# Editing a nanobody against a cupin

The target was a cupin from Jiulongibacter sediminis.

Target sequence: MKNLNEIQFDSEKPSVNIIEKTDKSNYLAIGLLNKQVLTKHKTSFKTILTVLKGKILFKIGLKKIELKSLQVFEIPINEEHEVIGLDSENIFILFQEKQ

Starting nanobody, numbered sequentially along the chain: QVQLVESGGGLVQAGGSLRLSCAASGSISSFLQVGWYRQAPGKQRELVAVIFLSEIIFYADSVEGRSTISSDNAKNTVYLQLSSLKPEDTAVYYCNAVEGKGISPSDRADYWGQGTQVTVSS

Co-folded model of the target and the binder:
């Protein structure tokens, strides 16, 4: 059993944690403090983002999408995006299909 | 035990560039993260850049746009390219790696190199 409430936040950088990693998939937990940014990046993998705690701002192209607890979002392949923590502590999970 | 060896530091004039290397004794693809920190005289150590899972990159505000972190898994090496260097970039630069899986910090091990000096003259 793994408890995502036990992830350690970091004041200097995003908290990135492995839930499970295989040759075909990554399953990650991300912790962001208020105003922390997962910097603009692309992913070549189909990625499903699920918010577990708090609220985040998801920026993609010209769109800004607020996602809060229990909301799920599919991140488009090869589109630049960034994520900003809006609450004091924010936790979301990423599931990536690597093929 | 993982060993990290930094190289590529030196004296450079303002506006110049350096490429720092961090060679690991084990496979870097197995690390959760590899990062670069720096410590200037009289200051606390600060993050410069980090790469998570050889894939997800984060830069500190002070170097965004002037640095590039990358990895070469075949050589078990992480690079930090510094450009447009300023005298305030003068510091000892340290490589850090975190090994371990899972959610608990107690499942993690931190490794540090001995550092490489970067000196930027005006």
């Amino acid at each position: 059993m793994k408890n995502l409430n036990e992830i350690q936040f970091d004041s200097e950088k995003p908290s990135v944690n492995i839930i499970e990693k295989t040759d075909k998939s990554n399953y990650l937990a991300i912790g962001l403090l208020n105003k922390q940014v997962l910097t603009k990046h692309k992913t070549s993998f189909k990625t499903i983002l699920t918010v577990l705690k708090g609220k985040i701002l998801f920026k993609i192209g010209l769109k800004k999408i607020e996602l809060k607890s229990l909301q799920v979002f599919e991140i488009p392949i090869n589109e630049e995006h960034e994520v900003i923590g809006l609450d004091s502590e924010n936790i979301f999970i990423l599931f990536q299909e690597k093929q | 035990q993982v060993q990290l060896v930094e190289s590529g530091g030196g004296l450079v004039q303002a506006g110049g560039s350096l490429r720092l290397s961090c060679a690991a004794s084990g496979s870097i693809s197995s690390f959760l993260q590899v990062g670069w920190y720096r410590q200037a005289p009289g200051k606390q150590r600060e993050l410069v850049a980090v790469i998570f899972l050889s894939e997800i990159i984060f830069y500190a505000d002070s170097v965004e746009g002037r640095s590039t972190i990358s990895s070469d898994n075949a050589k078990n090496t992480v690079y930090l390219q510094l450009s447009s260097l300023k005298p305030e970039d003068t510091a000892v630069y340290y490589c850090n790696a975190v090994e371990g899986k899972g959610i608990s910090p107690s499942d993690r091990a931190d490794y540090w190199g001995q550092g490489t000096q970067v000196t930027v003259s005006s």

Nothing was measured in the lab: every structure and outcome here was a computed prediction.

## p.Ile103Val/p.Pro105Ala

The short version for p.Ile103Val/p.Pro105Ala: likely no change in predicted binding. Both edits sat in the binder's CDR3. Ile103 had packed against the target's Leu4, Glu6, Ile7 and Ile19, while the smaller valine met Ile7 and Asn17. Alanine kept proline's contact with target Gln8. Modest, nonpolar trimming seemed tolerable, but the starting design remained the parent, the design to beat.

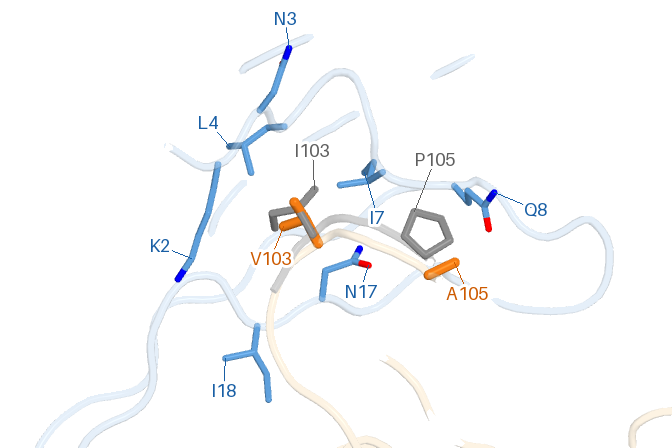
p.Ile103Val/p.Pro105Ala near target Ile7, Gln8 and Asn17, with old side chains gray, new ones orange and target residues blue. Here and below, any dashes link polar atoms that lie close in one sampled model; only those that persist from model to model count as bonds in the text.

## p.Pro105Ala/p.Arg108Tyr

The p.Pro105Ala/p.Arg108Tyr substitutions reduced predicted affinity. In CDR3, Arg108 had hydrogen-bonded to target Asn17, whereas tyrosine only brushed Val16 through Ile18. Ala105 loosened against target Gln8, and the binder's framework Leu47 lost its backbone hydrogen bond to target Glu12. An unreplaced bond at 108 may have contributed. The parent stayed.

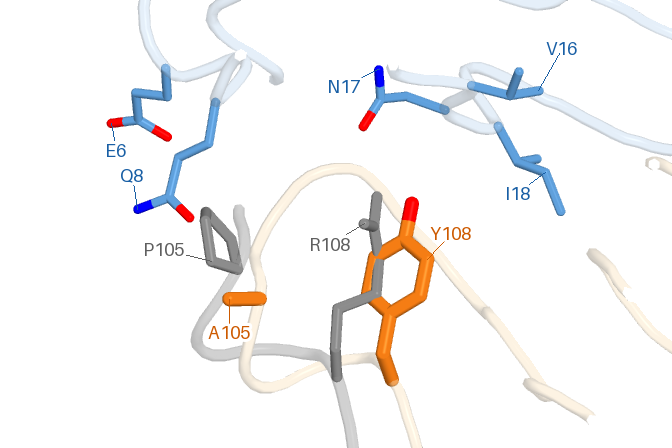
p.Pro105Ala/p.Arg108Tyr beside target Gln8, Val16, Asn17 and Ile18.

## p.Ile56Val/p.Gly102Pro

The CDR2 and CDR3 edits p.Ile56Val/p.Gly102Pro greatly weakened predicted binding. In the parent, Ile56 had grazed target Leu28 and Leu38, and Gly102 had grazed Asn17 and Ile18. The mutant could not be placed reliably and was dropped. Proline restricts the backbone and lacks an amide hydrogen, which may have upset CDR3.

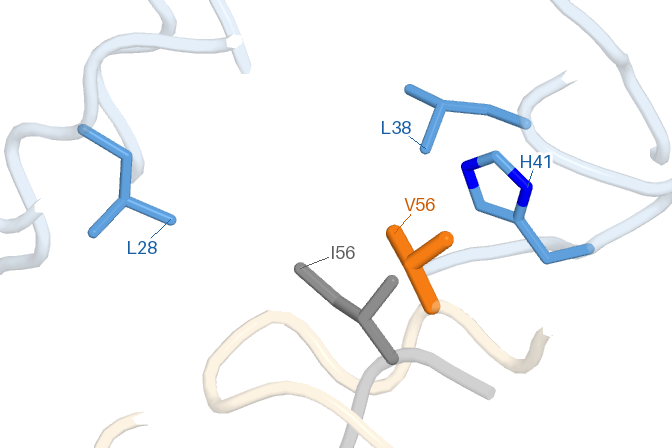
p.Ile56Val with target Leu28, Leu38 and His41.

## p.Lys101Tyr/p.Arg108Tyr

Applied to the parent, p.Lys101Tyr/p.Arg108Tyr was predicted to be about neutral for binding. In CDR3, Lys101 had hardly reached target Ile18, but tyrosine packed against Ile18 and Glu20. This time Tyr108 traded arginine's hydrogen bond to target Asn17 for one to the Ile18 backbone. The new contacts perhaps offset the loss, and the parent was kept.

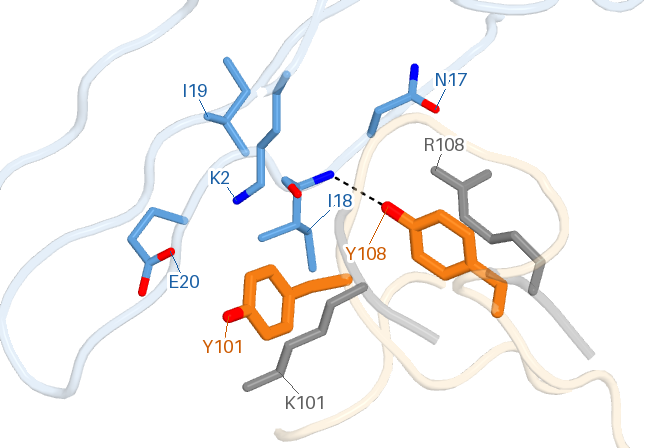
p.Lys101Tyr/p.Arg108Tyr alongside target Asn17, Ile18 and Glu20.

## p.Phe52Gly/p.Glu55Asp/p.Lys101Leu

The short version for p.Phe52Gly/p.Glu55Asp/p.Lys101Leu: likely worse binding, as modelled. CDR2's Phe52 had rested on target Lys13 and Val16, and glycine left nothing to cover them. Position 55 shifted its faint contacts from target Asn26, Phe45 and Gln96 to His41 and Lys42, while Leu101 in CDR3 made no lasting contact. Losing the ring seemed the likeliest cost. The parent stood.

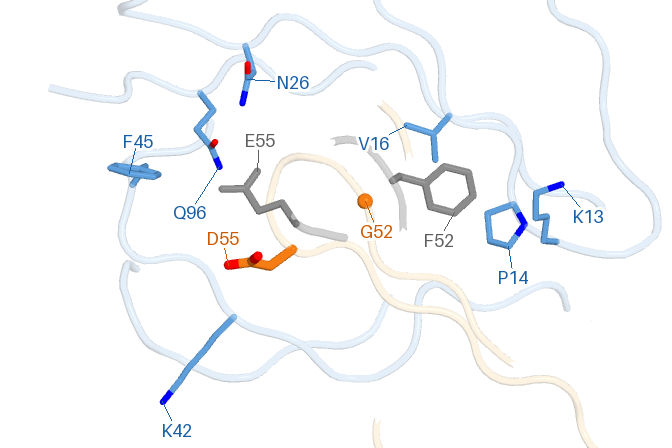
p.Phe52Gly/p.Glu55Asp near target Lys13, Val16, Lys42 and Phe45.

## p.Leu32Asp/p.Gly102Ser

The p.Leu32Asp/p.Gly102Ser substitutions lowered predicted affinity. In CDR1, Asp32 kept leucine's contact with target Ile18 and added a salt bridge to Lys21. Ser102, like glycine, only skimmed target Asn17 and Ile18, and binder Ile103 lost target Ile19. Holding a charge against nonpolar Ile18 may have cost more than the bridge returned. The mutant was discarded.

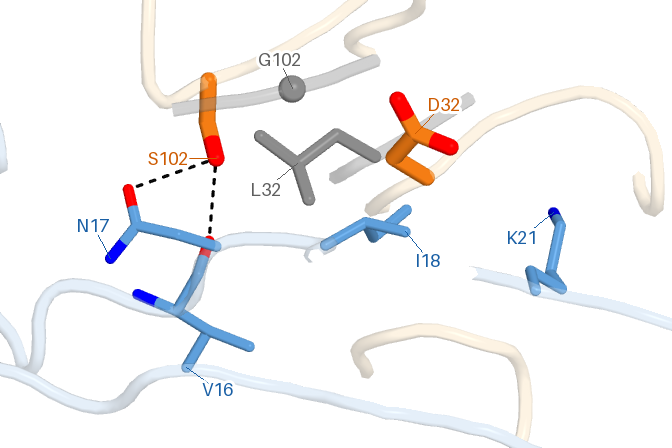
p.Leu32Asp/p.Gly102Ser with target Asn17, Ile18 and Lys21.

## p.Leu32Val/p.Gly102Leu/p.Arg108His

The CDR1 and CDR3 edits p.Leu32Val/p.Gly102Leu/p.Arg108His sharply weakened predicted binding. All three positions had faced one target strand: Leu32 against Ile18, Gly102 near Asn17 and Ile18, and Arg108 bonded to Asn17. Shortening two side chains and enlarging the third may have spoiled the fit, but no dependable pose emerged to inspect. The parent stayed.

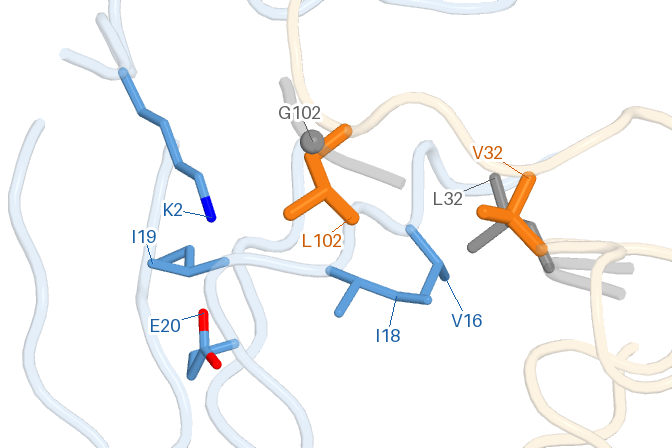
p.Leu32Val/p.Gly102Leu near target Val16, Ile18 and Ile19.

## p.Val50Tyr/p.Gly102Asn/p.Pro105Trp

Applied to the parent, p.Val50Tyr/p.Gly102Asn/p.Pro105Trp strongly disfavored predicted binding. CDR2's Val50 had lightly touched target Lys13, while in CDR3 Gly102 lay by target Ile18 and Pro105 against Gln8. Every edit added bulk, so crowding was plausible, though the mutant's placement was too uncertain to tell. It was set aside.

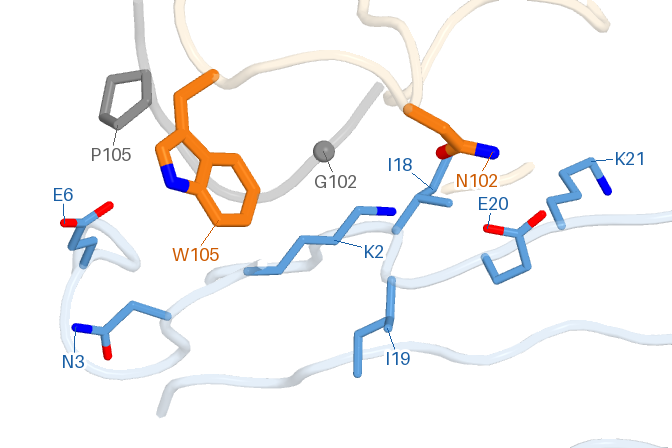
p.Gly102Asn/p.Pro105Trp laid onto the parent's pose, near target Glu6, Ile18 and Ile19.

## p.Phe52Met/p.Arg108Glu

The short version for p.Phe52Met/p.Arg108Glu: likely weaker binding in the prediction. Methionine in CDR2 kept target Val16 but lost Lys13, whose long side chain may have preferred a flat ring. Glu108 in CDR3, shorter than arginine and unable to donate a hydrogen bond when charged, lost target Asn17. Either could have mattered, and the parent remained.

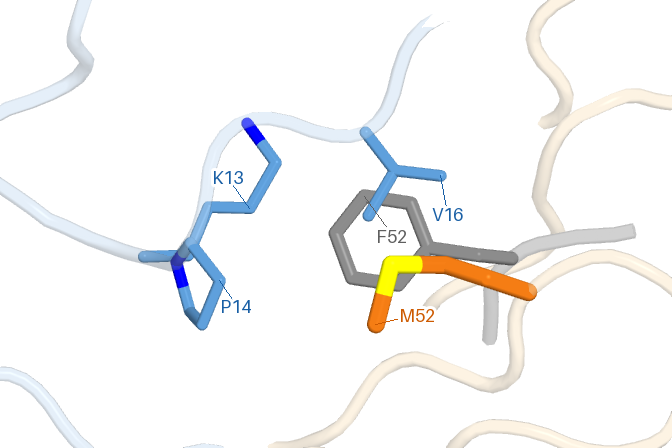
p.Phe52Met beside target Lys13, Pro14 and Val16.

## p.Phe31Leu/p.Ser54Gly/p.Ser104Arg

The p.Phe31Leu/p.Ser54Gly/p.Ser104Arg substitutions enhanced predicted affinity. Position 31 in CDR1 and position 54 in CDR2 had no steady contact before or after. In CDR3, however, Arg104 reached target Glu6, which serine had not, and binder Lys101 settled against target Ile18. A long, positive side chain beside a glutamate was an appealing explanation, though it was not tested alone. This mutant became the parent.

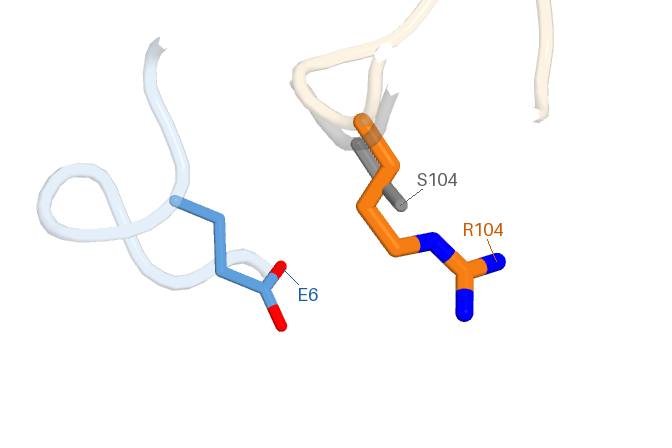
p.Ser104Arg with target Glu6.

## p.Leu32Glu/p.Gly102Glu

The CDR1 and CDR3 edits p.Leu32Glu/p.Gly102Glu greatly weakened predicted binding. In the new parent, Leu32 covered target Val16 and Ile18, and Gly102 made a backbone-to-backbone hydrogen bond with Ile18. Glu32 kept only Ile18, and Glu102 lost its hold altogether. Two carboxylates probably suited this nonpolar patch poorly, and the mutant was dropped.

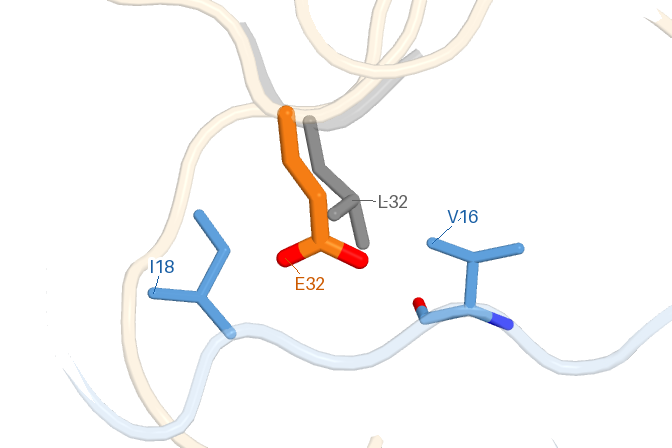
p.Leu32Glu next to target Val16 and Ile18.

## p.Gly100Asn/p.Ile103Pro

Applied to the parent, p.Gly100Asn/p.Ile103Pro heavily disfavored predicted binding. In CDR3, Asn100 stayed as marginal to target Ile18 as glycine had been. Ile103 had packed against target Lys2, Asn3, Leu4 and Ile7, and proline held none of them. Its rigid ring may have pulled the loop away from a nonpolar anchoring site. The parent stayed.

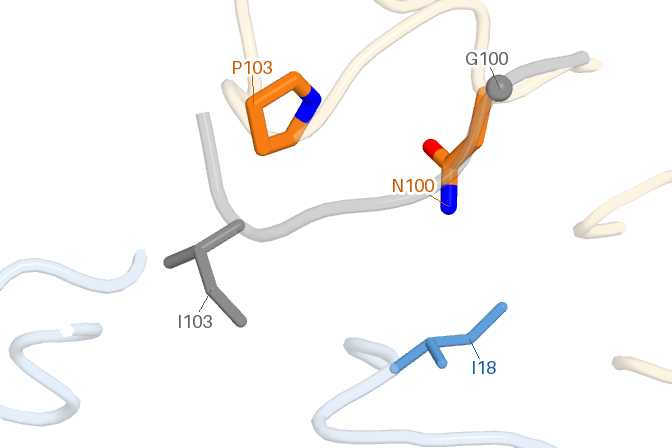
p.Gly100Asn/p.Ile103Pro near target Ile18, with the parent laid onto the mutant's pose.

## p.Leu32Trp/p.Pro105Ser

The short version for p.Leu32Trp/p.Pro105Ser: likely poorer modelled binding. Trp32 in CDR1 kept leucine's contacts with target Val16 and Ile18 and added Asn17, while Ser105 in CDR3 only grazed target Gln8, where proline had packed. The contacts did not clearly explain the decline, and the parent was retained.

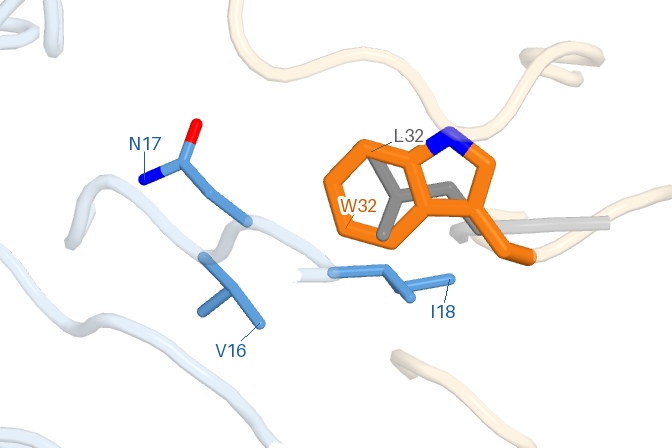
p.Leu32Trp with target Val16, Asn17 and Ile18.

## p.Leu32Phe/p.Gln33Tyr/p.Ile103Gln

The p.Leu32Phe/p.Gln33Tyr/p.Ile103Gln substitutions cut predicted affinity sharply. In CDR1, Phe32 kept target Val16 but lost Ile18, while Tyr33 firmed up glutamine's faint contact with Lys13. In CDR3, polar Gln103 gave up isoleucine's packing and merely brushed target Lys2. The binder's Arg108 also lost target Asn17, suggesting that the loop had loosened. The mutant was discarded.

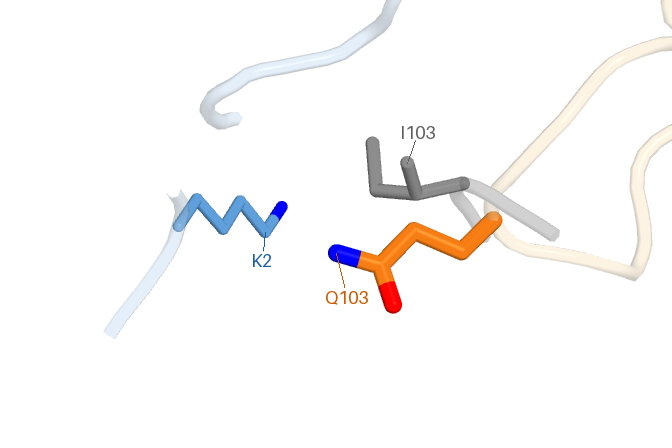
p.Ile103Gln near target Lys2, with the parent laid onto the mutant's pose.

## p.Gln33Gly/p.Pro105Ala

The CDR1 and CDR3 edits p.Gln33Gly/p.Pro105Ala strengthened predicted binding. Gly33 gave up a slight contact with target Lys13, and Ala105 eased off Gln8. Elsewhere, the binder's framework Tyr37 regained a hydrogen bond to target Lys13, and its Ile57 packed against target His41. Smaller residues may have let the binder settle, but Ala105 had also appeared in a neutral and a weaker mutant, so its role was unclear. This became the parent.

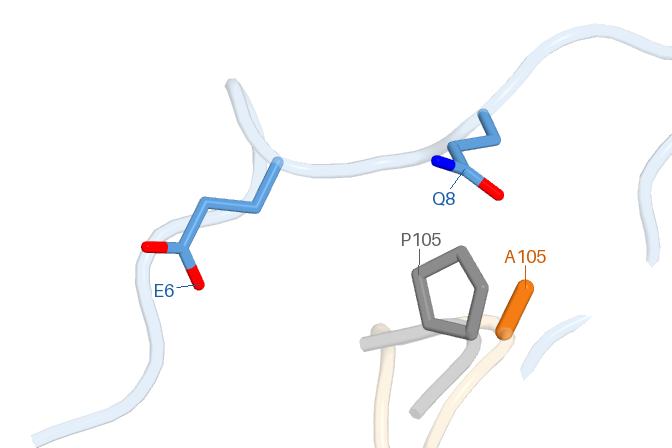
p.Pro105Ala beside target Glu6 and Gln8.

## p.Ser30Asp/p.Glu55Gly

Applied to the parent, p.Ser30Asp/p.Glu55Gly favored predicted binding. In CDR1, Asp30 formed a salt bridge with target Lys21, where serine had made no lasting contact. In CDR2, Gly55 surrendered glutamate's hydrogen bonds to target Thr43 and Ser44 and its packing on Phe45. Yet binder Leu53 gained target Ile18 and Asn26, and Gly54's backbone bonded to target Gln96. The charge pair, a more flexible loop or both may have helped. This mutant was carried forward.

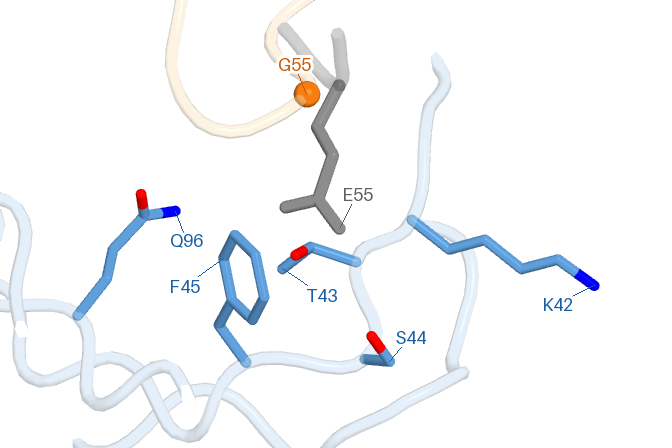
p.Glu55Gly with target Thr43, Ser44, Phe45 and Gln96.

## p.Ser29Glu/p.Gly100Leu

The short version for p.Ser29Glu/p.Gly100Leu: likely worse predicted binding. In CDR1, Glu29 turned a faint contact with target Lys21 into a hydrogen bond from its backbone. In CDR3, Leu100 only skimmed target Val16 through Ile18. Meanwhile binder Gly102 lost its backbone bond to target Ile18, and Ile103 lost Asn3 and Leu4, so replacing glycine may have displaced the loop. The parent stayed.

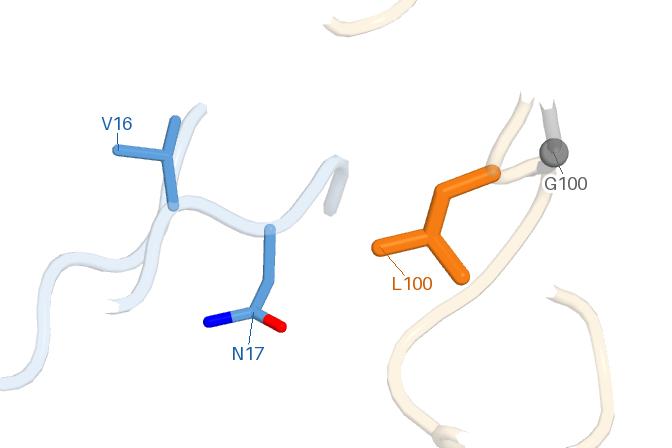
p.Gly100Leu near target Val16 and Asn17.

## p.Phe52Ile/p.Arg108His

The p.Phe52Ile/p.Arg108His substitutions greatly reduced predicted affinity. Ile52 in CDR2 still met target Val16, as phenylalanine had, but the shorter His108 in CDR3 lost arginine's hydrogen bond to target Asn17. Binder Ile57 also lost its backbone-to-backbone bond with target Thr39. Both loops seemed disturbed, and the mutant was dropped.

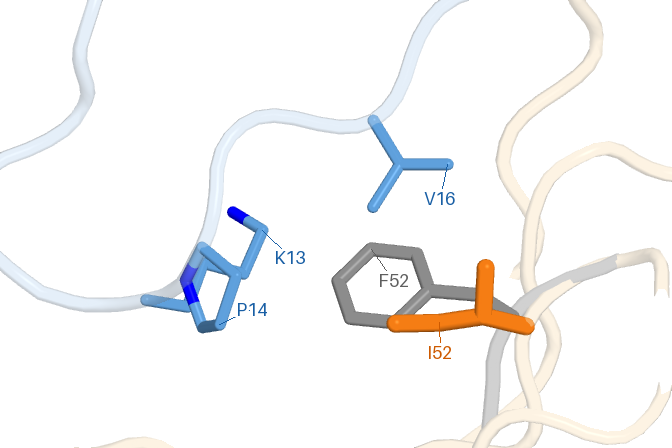
p.Phe52Ile beside target Lys13, Pro14 and Val16.

## The resulting design

The best design carried p.Ser30Asp/p.Phe31Leu/p.Gln33Gly/p.Ser54Gly/p.Glu55Gly/p.Ser104Arg/p.Pro105Ala. It was predicted to bind far better than the starting nanobody, with a confidently modelled interface.

Final sequence: QVQLVESGGGLVQAGGSLRLSCAASGSISDLLGVGWYRQAPGKQRELVAVIFLGGIIFYADSVEGRSTISSDNAKNTVYLQLSSLKPEDTAVYYCNAVEGKGIRASDRADYWGQGTQVTVSS

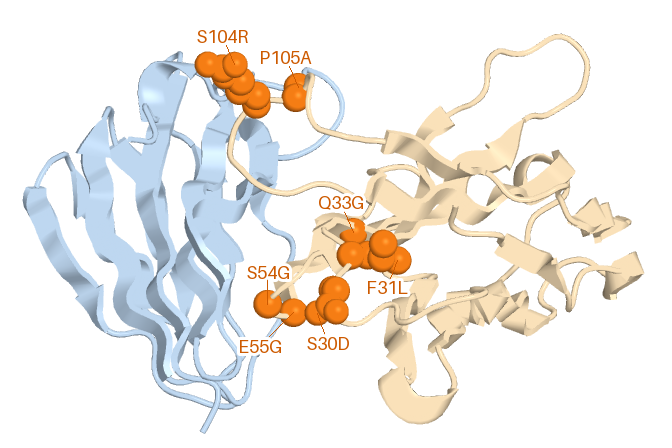
The whole final complex, with the target pale blue, the binder pale orange and side chains that differ from the start as orange spheres.

## What this target wanted

The predictions favored nonpolar cover for the target's strand around Val16 and Ile18, supplied by binder Leu32, Phe52 and Leu53. Binder Phe58 packed against target Lys13, Pro14 and Val37, while the backbones of Ile57 and Tyr59 bonded to target Thr39.

In CDR3, they favored glycine at 100 and 102, the latter pairing with the target's Ile18 backbone, and a branched nonpolar residue at 103 against target Leu4 and Ile19. Position 108 seemed to need a long hydrogen-bond donor, such as arginine reaching target Asn17. Complementary charges paired binder Asp30 with target Lys21 and binder Arg104 with target Glu6. Small residues at binder positions 33, 54, 55 and 105 accompanied the gains.

Because edits always came in groups, the warnings remained inferences. The predictions argued against replacing the binder's Leu32, Phe52, Gly100 or Gly102, against proline or glutamine at 103, and against histidine or glutamate at 108.